Engineer: The target is the flagellar protein FliJ from Roseobacteraceae: MSRAQSDLGQLTRLLQDRAFEQNRRDRDEERRLLDELARIDALRQAAFSETESLADRRLIGADTLWQGWLSRRRGELNRDLARCRVQQEHSLARARLALAQAEATKRLHEQEAAILQHKRLHQEEIRLDALWRLALKDPEV

The starting binder is a nanobody, numbered sequentially rather than by an antibody scheme: QVQLVETGGGLVQPGGSLRLSCTASGFSISLMLLTWYRQAPGKQRELVAVIIAEGPPTNYTDSVRGRFTISRDNTKNMVYLQMNSLKPEDTAVYYCNVGAYNSWGQGTQVTVSS

Folding the sequences together gives this model.
Amino acid sequence: MSRAQSDLGQLTRLLQDRAFEQNRRDRDEERRLLDELARIDALRQAAFSETESLADRRLIGADTLWQGWLSRRRGELNRDLARCRVQQEHSLARARLALAQAEATKRLHEQEAAILQHKRLHQEEIRLDALWRLALKDPEV
Amino acid sequence: QVQLVETGGGLVQPGGSLRLSCTASGFSISLMLLTWYRQAPGKQRELVAVIIAEGPPTNYTDSVRGRFTISRDNTKNMVYLQMNSLKPEDTAVYYCNVGAYNSWGQGTQVTVSS
């Protein structure tokens, strides 16, 4: 196997690893955003359940503003989630391409190794044949 | 376990300053409405300050407006009350609270006297 093909195999493996790591980070970000959205929904549900138990009437205005802030934050997170999902599709496509390139490089390496092995076996056959011919030419008569 | 711990109280002369801290554990204060209350001896607990989300808007009861500042640090999971120009009528036990849950700390005593 040539040094250039061995180096290419190592490079494609590194690029494959990097591409999958990027996709994993994008998936982790999606889960983080989904977790935060779920927390906002739980807080809004808990606030509805606690409305009649507010002991301090001065908090009613603050609670209203807080509910509005939660709603706006939810909108921001949904937009972030949409962008994250687009990025995730992009990083997945890059990872699939890197995998295909690594598989193609691996097949080229296996073909080269097979060719070299065949060439070595053929050279050994030539050498054996020459030795055999020497033994026949110089027989004990 | 959900827990709120107030610290930073003490004895101070009129005109002095104190900074109260409230450390939350067992839950995140991010996204939550946070308040400070106080209760003087023989009086009802009163709302002092409120902060919504991570910054403005804030609001204060009239008697502390311009003197007290509520703030939060979500990364440290802490709420603060900076109290300046303290007066004897500010003497009370101060409590932090999370408005979406009925959670109270033990409070921290602030005493303002000459």

How does it sit?

Analyst: It lies against a mostly helical surface. In CDR1, S28 and S30 hydrogen-bond to target R39, while L31, M32 and L33 together cover target L43, W66 and W69. CDR2 meets target A62, L65, W66 and W69, and framework L47 touches target R58 and L59. Every structure and binding outcome here is computed, not measured.

Engineer: Take the binder substitutions I to L at position 29, S to H at 30, L to K at 31 and A to T at 100. S30 and L31 contact target R39, A100 grazes the target, and I29 has no steady partner. Is this a predicted improvement?

Analyst: No, a large step backward, with no reliable pose. Lysine may suit the hydrophobic pocket beside positive target R39 poorly, but it isn't tested alone.

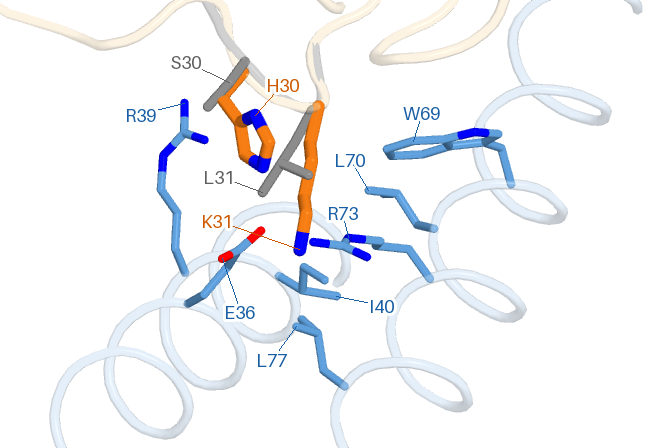
L to K at 31 and S to H at 30, overlaid on the earlier pose near target R39 and W69, with old side chains gray, new ones orange and target residues blue. The close-ups each come from a single predicted structure, whose polar contacts are dashed; a bond that most other predictions lack is treated as absent in the text.

Engineer: Consider S to G at 28, S to R at 30, L to F at 33 and V to I at 50. The serines bond to target R39, L33 touches target W66, and V50 touches target A62. Does predicted binding retain, exceed or fall short of the incumbent's?

Analyst: It roughly retains it, and the start stays. F33 and I50 keep those contacts, while R30 forms a salt bridge with target E36, perhaps offsetting the lost bonds to R39.

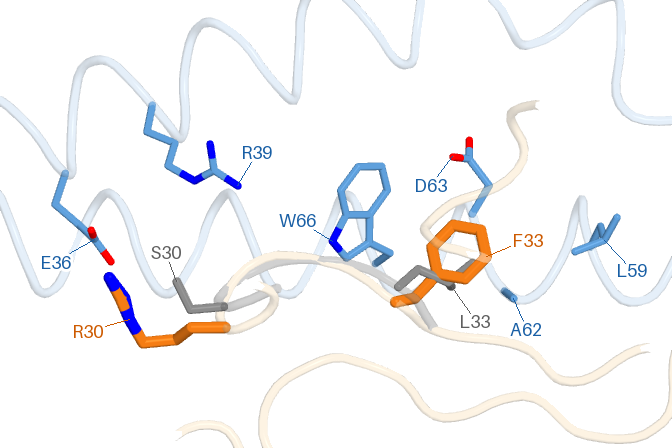
L to F at 33 and S to R at 30, with target E36, R39 and W66.

Engineer: Suppose I to Y at 29, which lacks a steady contact, and L to F at 31, which nestles against target R39, L43 and W69. Would modelled binding strengthen?

Analyst: No, it would weaken sharply, leaving no dependable pose. Two added rings might distort CDR1, though neither can be singled out.

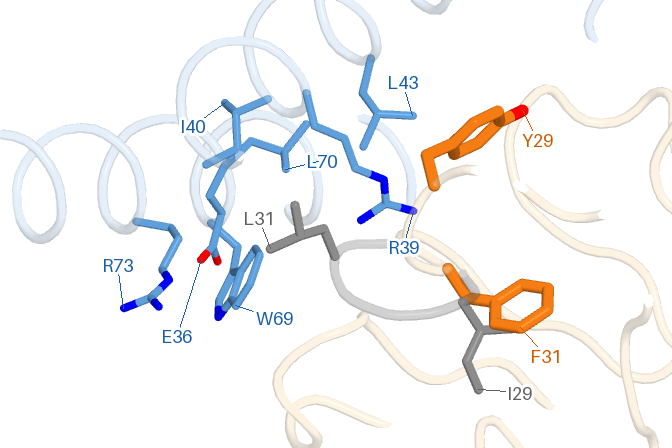
L to F at 31 and I to Y at 29, overlaid on the earlier pose near target R39, L43 and W69.

Engineer: Another trial has L to V at 31, in that same pocket, and T to R at 35, which grazes target L59. Would swapping it in improve our predicted hit?

Analyst: No, a major setback, with no convincing placement. Valine may underfill the pocket, or arginine may crowd the interface.

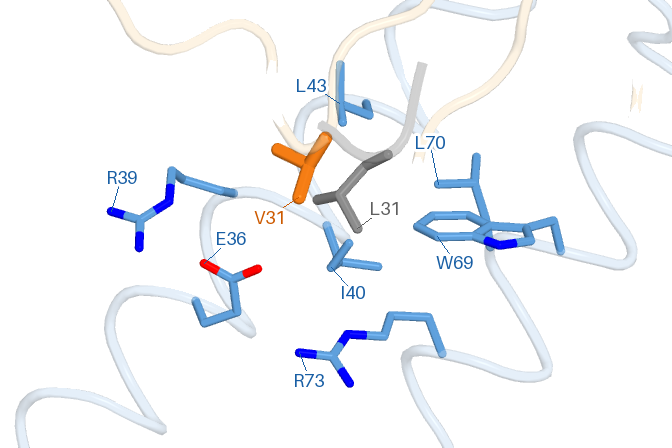
L to V at 31, with target R39, L43 and W69.

Engineer: Take N to Y at 59 in CDR2 and G to R at 99 in CDR3, neither in steady contact. Is the variant predicted to be better?

Analyst: Yes, and it becomes the incumbent. Y59 lies against target R58 and hydrogen-bonds to it. R99 forms salt bridges with target E50 and D63, bonds to E50's backbone and touches L54 and W66. Engaging this acidic patch and R58 probably outweighs a few lost contacts with target L59 and A62.

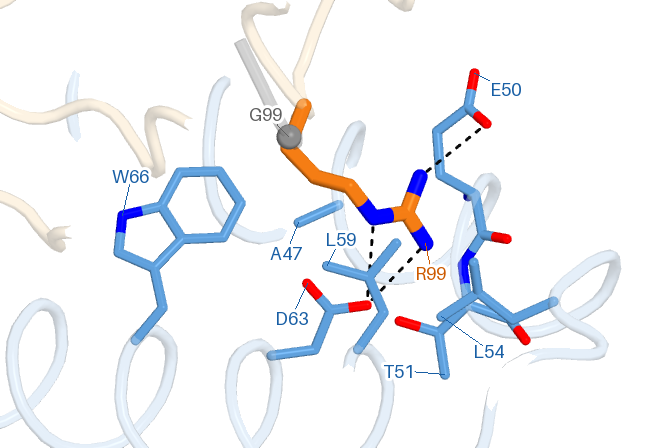
G to R at 99, with target E50, L54, D63 and W66.

Engineer: Now L to W at 33, I to M at 52, T to I at 58 and R to Y at 99. The first three old residues collectively cover target A62, L65 and W66, and R99 holds those salt bridges. How does predicted binding compare?

Analyst: It falls short. W33 and M52 reach target W69, but I58 only brushes L65. Y99 hydrogen-bonds to target D63 yet cannot form salt bridges, a plausible part of the loss.

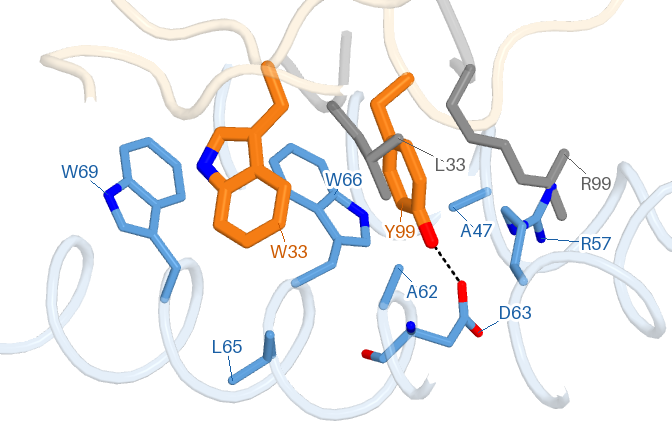
R to Y at 99 and L to W at 33, with target D63, W66 and W69.

Engineer: Suppose L to N at 33, V to E at 50, Y to E at 59 and N to H at 102. L33 touches target A62 and W66, Y59 holds R58, and the others make glancing contacts. Would computed binding get stronger?

Analyst: No, far weaker, and no trustworthy pose emerges. Burying polar groups against a largely nonpolar surface could be costly.

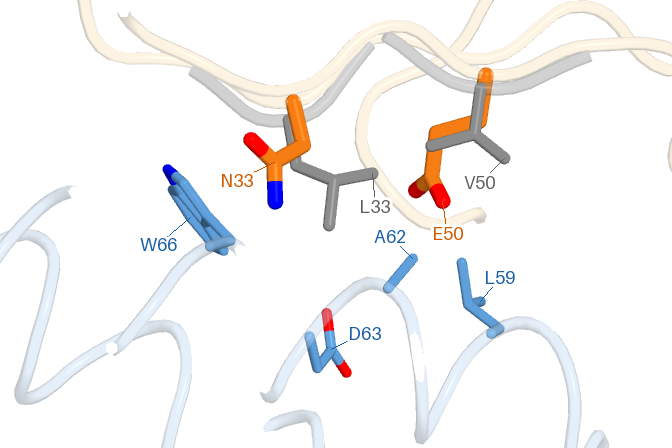
L to N at 33 and V to E at 50, overlaid on the earlier pose near target A62, D63 and W66.

Engineer: What about L to N at 33, beside target W66, with E to I at 54, which rests on target W69? Is that a predicted upgrade?

Analyst: No, a severe setback without a settled pose. Both asparagine variants fare badly, suggesting position 33 needs a hydrophobic side chain, though each carries other substitutions.

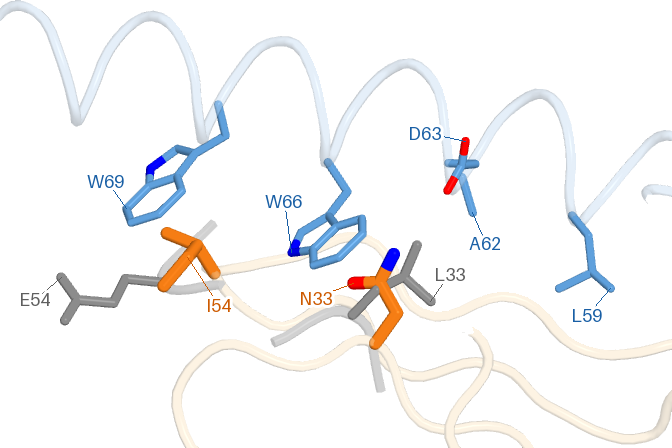
L to N at 33 and E to I at 54, with target A62, W66 and W69.

Engineer: Take L to V at 33 and I to F at 52, both currently against target W66. Is this expected to improve on the incumbent?

Analyst: No, it is much worse, and the pose is uncertain. Both stay hydrophobic, so shape may matter: valine is shorter, phenylalanine bulkier.

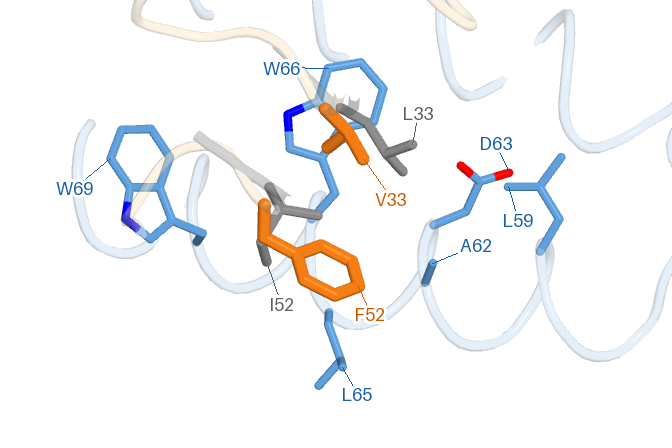
L to V at 33 and I to F at 52, overlaid on the earlier pose near target L65 and W66.

Engineer: Consider A to V at 53, which touches target W69, and G to R at 55, with no steady partner. Where does predicted binding land?

Analyst: About level, so neither is kept. V53 still touches target W69 and R55 finds no partner. Binder N102 gains a bond to target E50 while T58 and A100 lose contacts, perhaps an even trade.

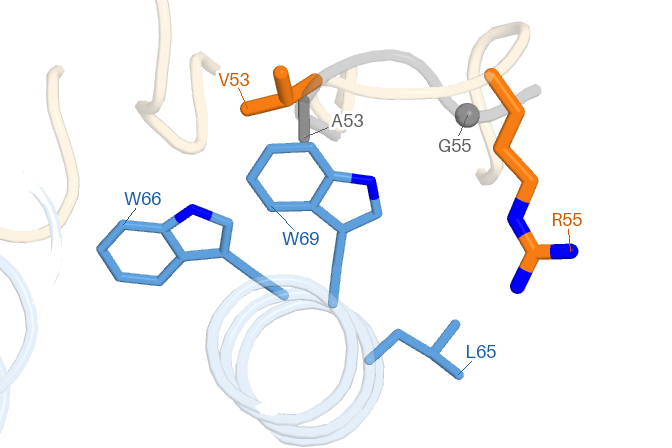
A to V at 53 and G to R at 55, with target L65, W66 and W69.

Engineer: Suppose L to F at 31, G to Y at 55, Y to F at 59 and N to D at 102. L31 fills its pocket, Y59 bonds to target R58, and the others touch little or nothing. Would modelled binding strengthen?

Analyst: No, it would weaken. F31 can be accommodated here, but trades target L43 for E36 and I40. F59, lacking a hydroxyl, leaves target R58 for A62 and L65. Either shift might hurt. Y55 and D102 make no steady contact.

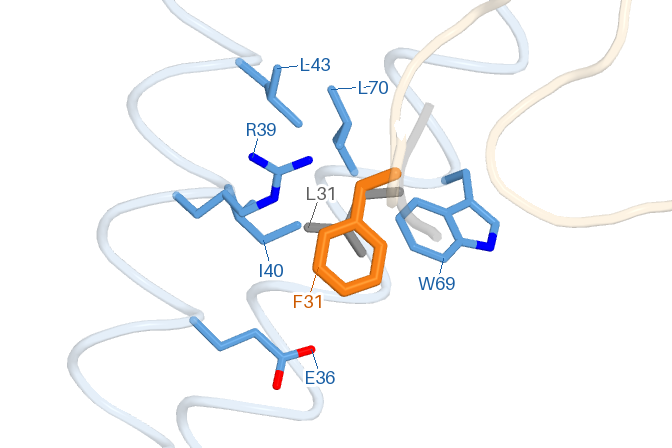
L to F at 31, with target E36, R39, I40 and L43.

Engineer: Now S to D at 30, which by this stage only grazes target W69, and L to I at 31, against target R39, L43 and W69. Would that swap improve the predicted hit?

Analyst: Yes, and both carry forward. D30 forms a salt bridge with target R39, while I31 preserves leucine's contacts, including the backbone bond to target W66. The charge pair is the likelier contributor, though it isn't isolated.

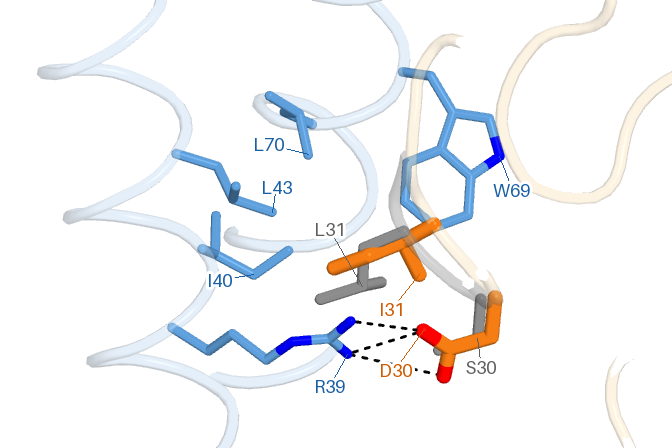
L to I at 31 and S to D at 30, with target R39, L43 and W69.

Engineer: Take I to V at 31, in that pocket, and L to F at 33, against target A62, D63 and W66. Is it a predicted advance?

Analyst: No, a steep decline with no credible pose. F33 is tolerated in an earlier variant, whereas both V31 variants fare badly, so suspicion leans toward valine being too small.

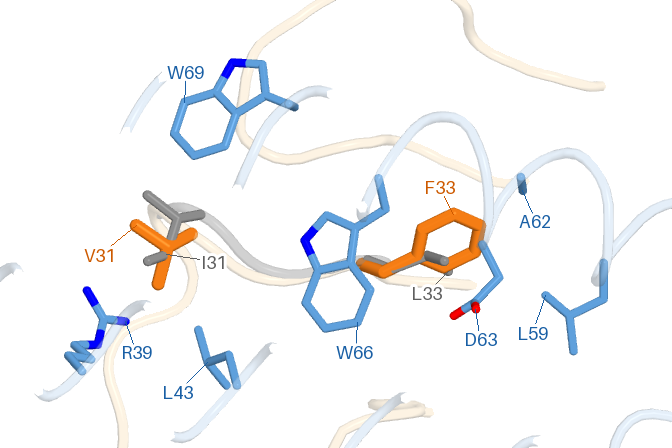
I to V at 31 and L to F at 33, overlaid on the earlier pose near target L43, W66 and W69.

Engineer: Consider S to N at 28, A to P at 53, G to A at 55 and A to V at 100. S28's backbone bonds to target R39, A53 touches W69, G55 has no steady contact, and A100 skims L43, A46 and W66. How does computed binding compare with the incumbent's?

Analyst: It exceeds it, and all four are kept. V100 settles against target A46, A47 and W66, P53 spans both tryptophans, and binder E54 gains a hydrogen bond to target W69. N28 keeps the backbone bond, and A55 remains unengaged. Snugger packing probably helps.

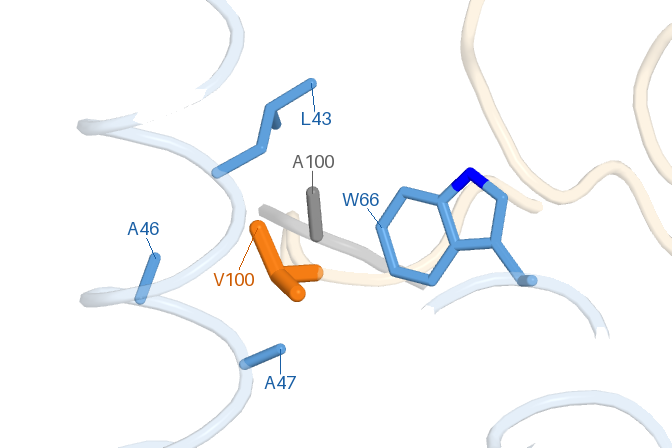
A to V at 100, with target A46, A47 and W66.

Engineer: Suppose P to E at 53, E to D at 54, T to I at 58 and R to P at 99. P53 and E54 contact target W69, T58 touches L65, and R99 pairs with D63. Would predicted binding get stronger?

Analyst: No, far weaker, and the pose changes. E53 and D54 pair with target R94, I58 loses steady contact, and P99 just brushes target A104 and T105. Losing arginine and tryptophan packing together may dislodge the binder.

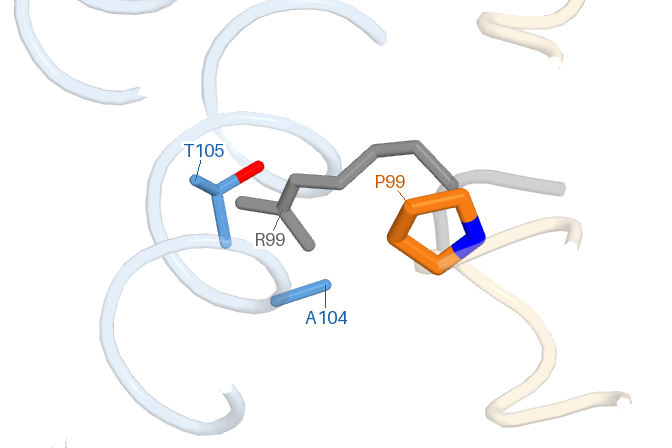
R to P at 99, with the old binder overlaid on the new pose near target A104 and T105.

Engineer: Which design is best overall?

Analyst: The incumbent, predicted to bind far better than the start, with a moderately confident interface: QVQLVETGGGLVQPGGSLRLSCTASGFNIDIMLLTWYRQAPGKQRELVAVIIPEAPPTYYTDSVRGRFTISRDNTKNMVYLQMNSLKPEDTAVYYCNVRVYNSWGQGTQVTVSS

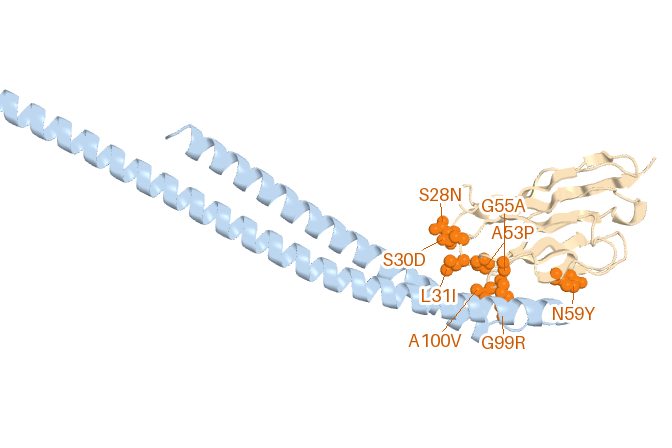
The final complex, with the target pale blue, the binder pale orange and side chains differing from the start as orange spheres.

Engineer: What does this target want from a binder?

Analyst: The predictions favor a fitted hydrophobic center over target L43, W66 and W69: isoleucine or leucine at binder position 31, leucine at 33, isoleucine at 52, proline at 53 and valine at 100. Around it, they favor aspartate at 30 for target R39, glutamate at 54 for W69, tyrosine at 59 for R58 and arginine at 99 for D63 and the E50 backbone. They argue against shrinking 31 or 33, putting polar residues there, or replacing R99. Since substitutions always come in groups, each preference remains an inference.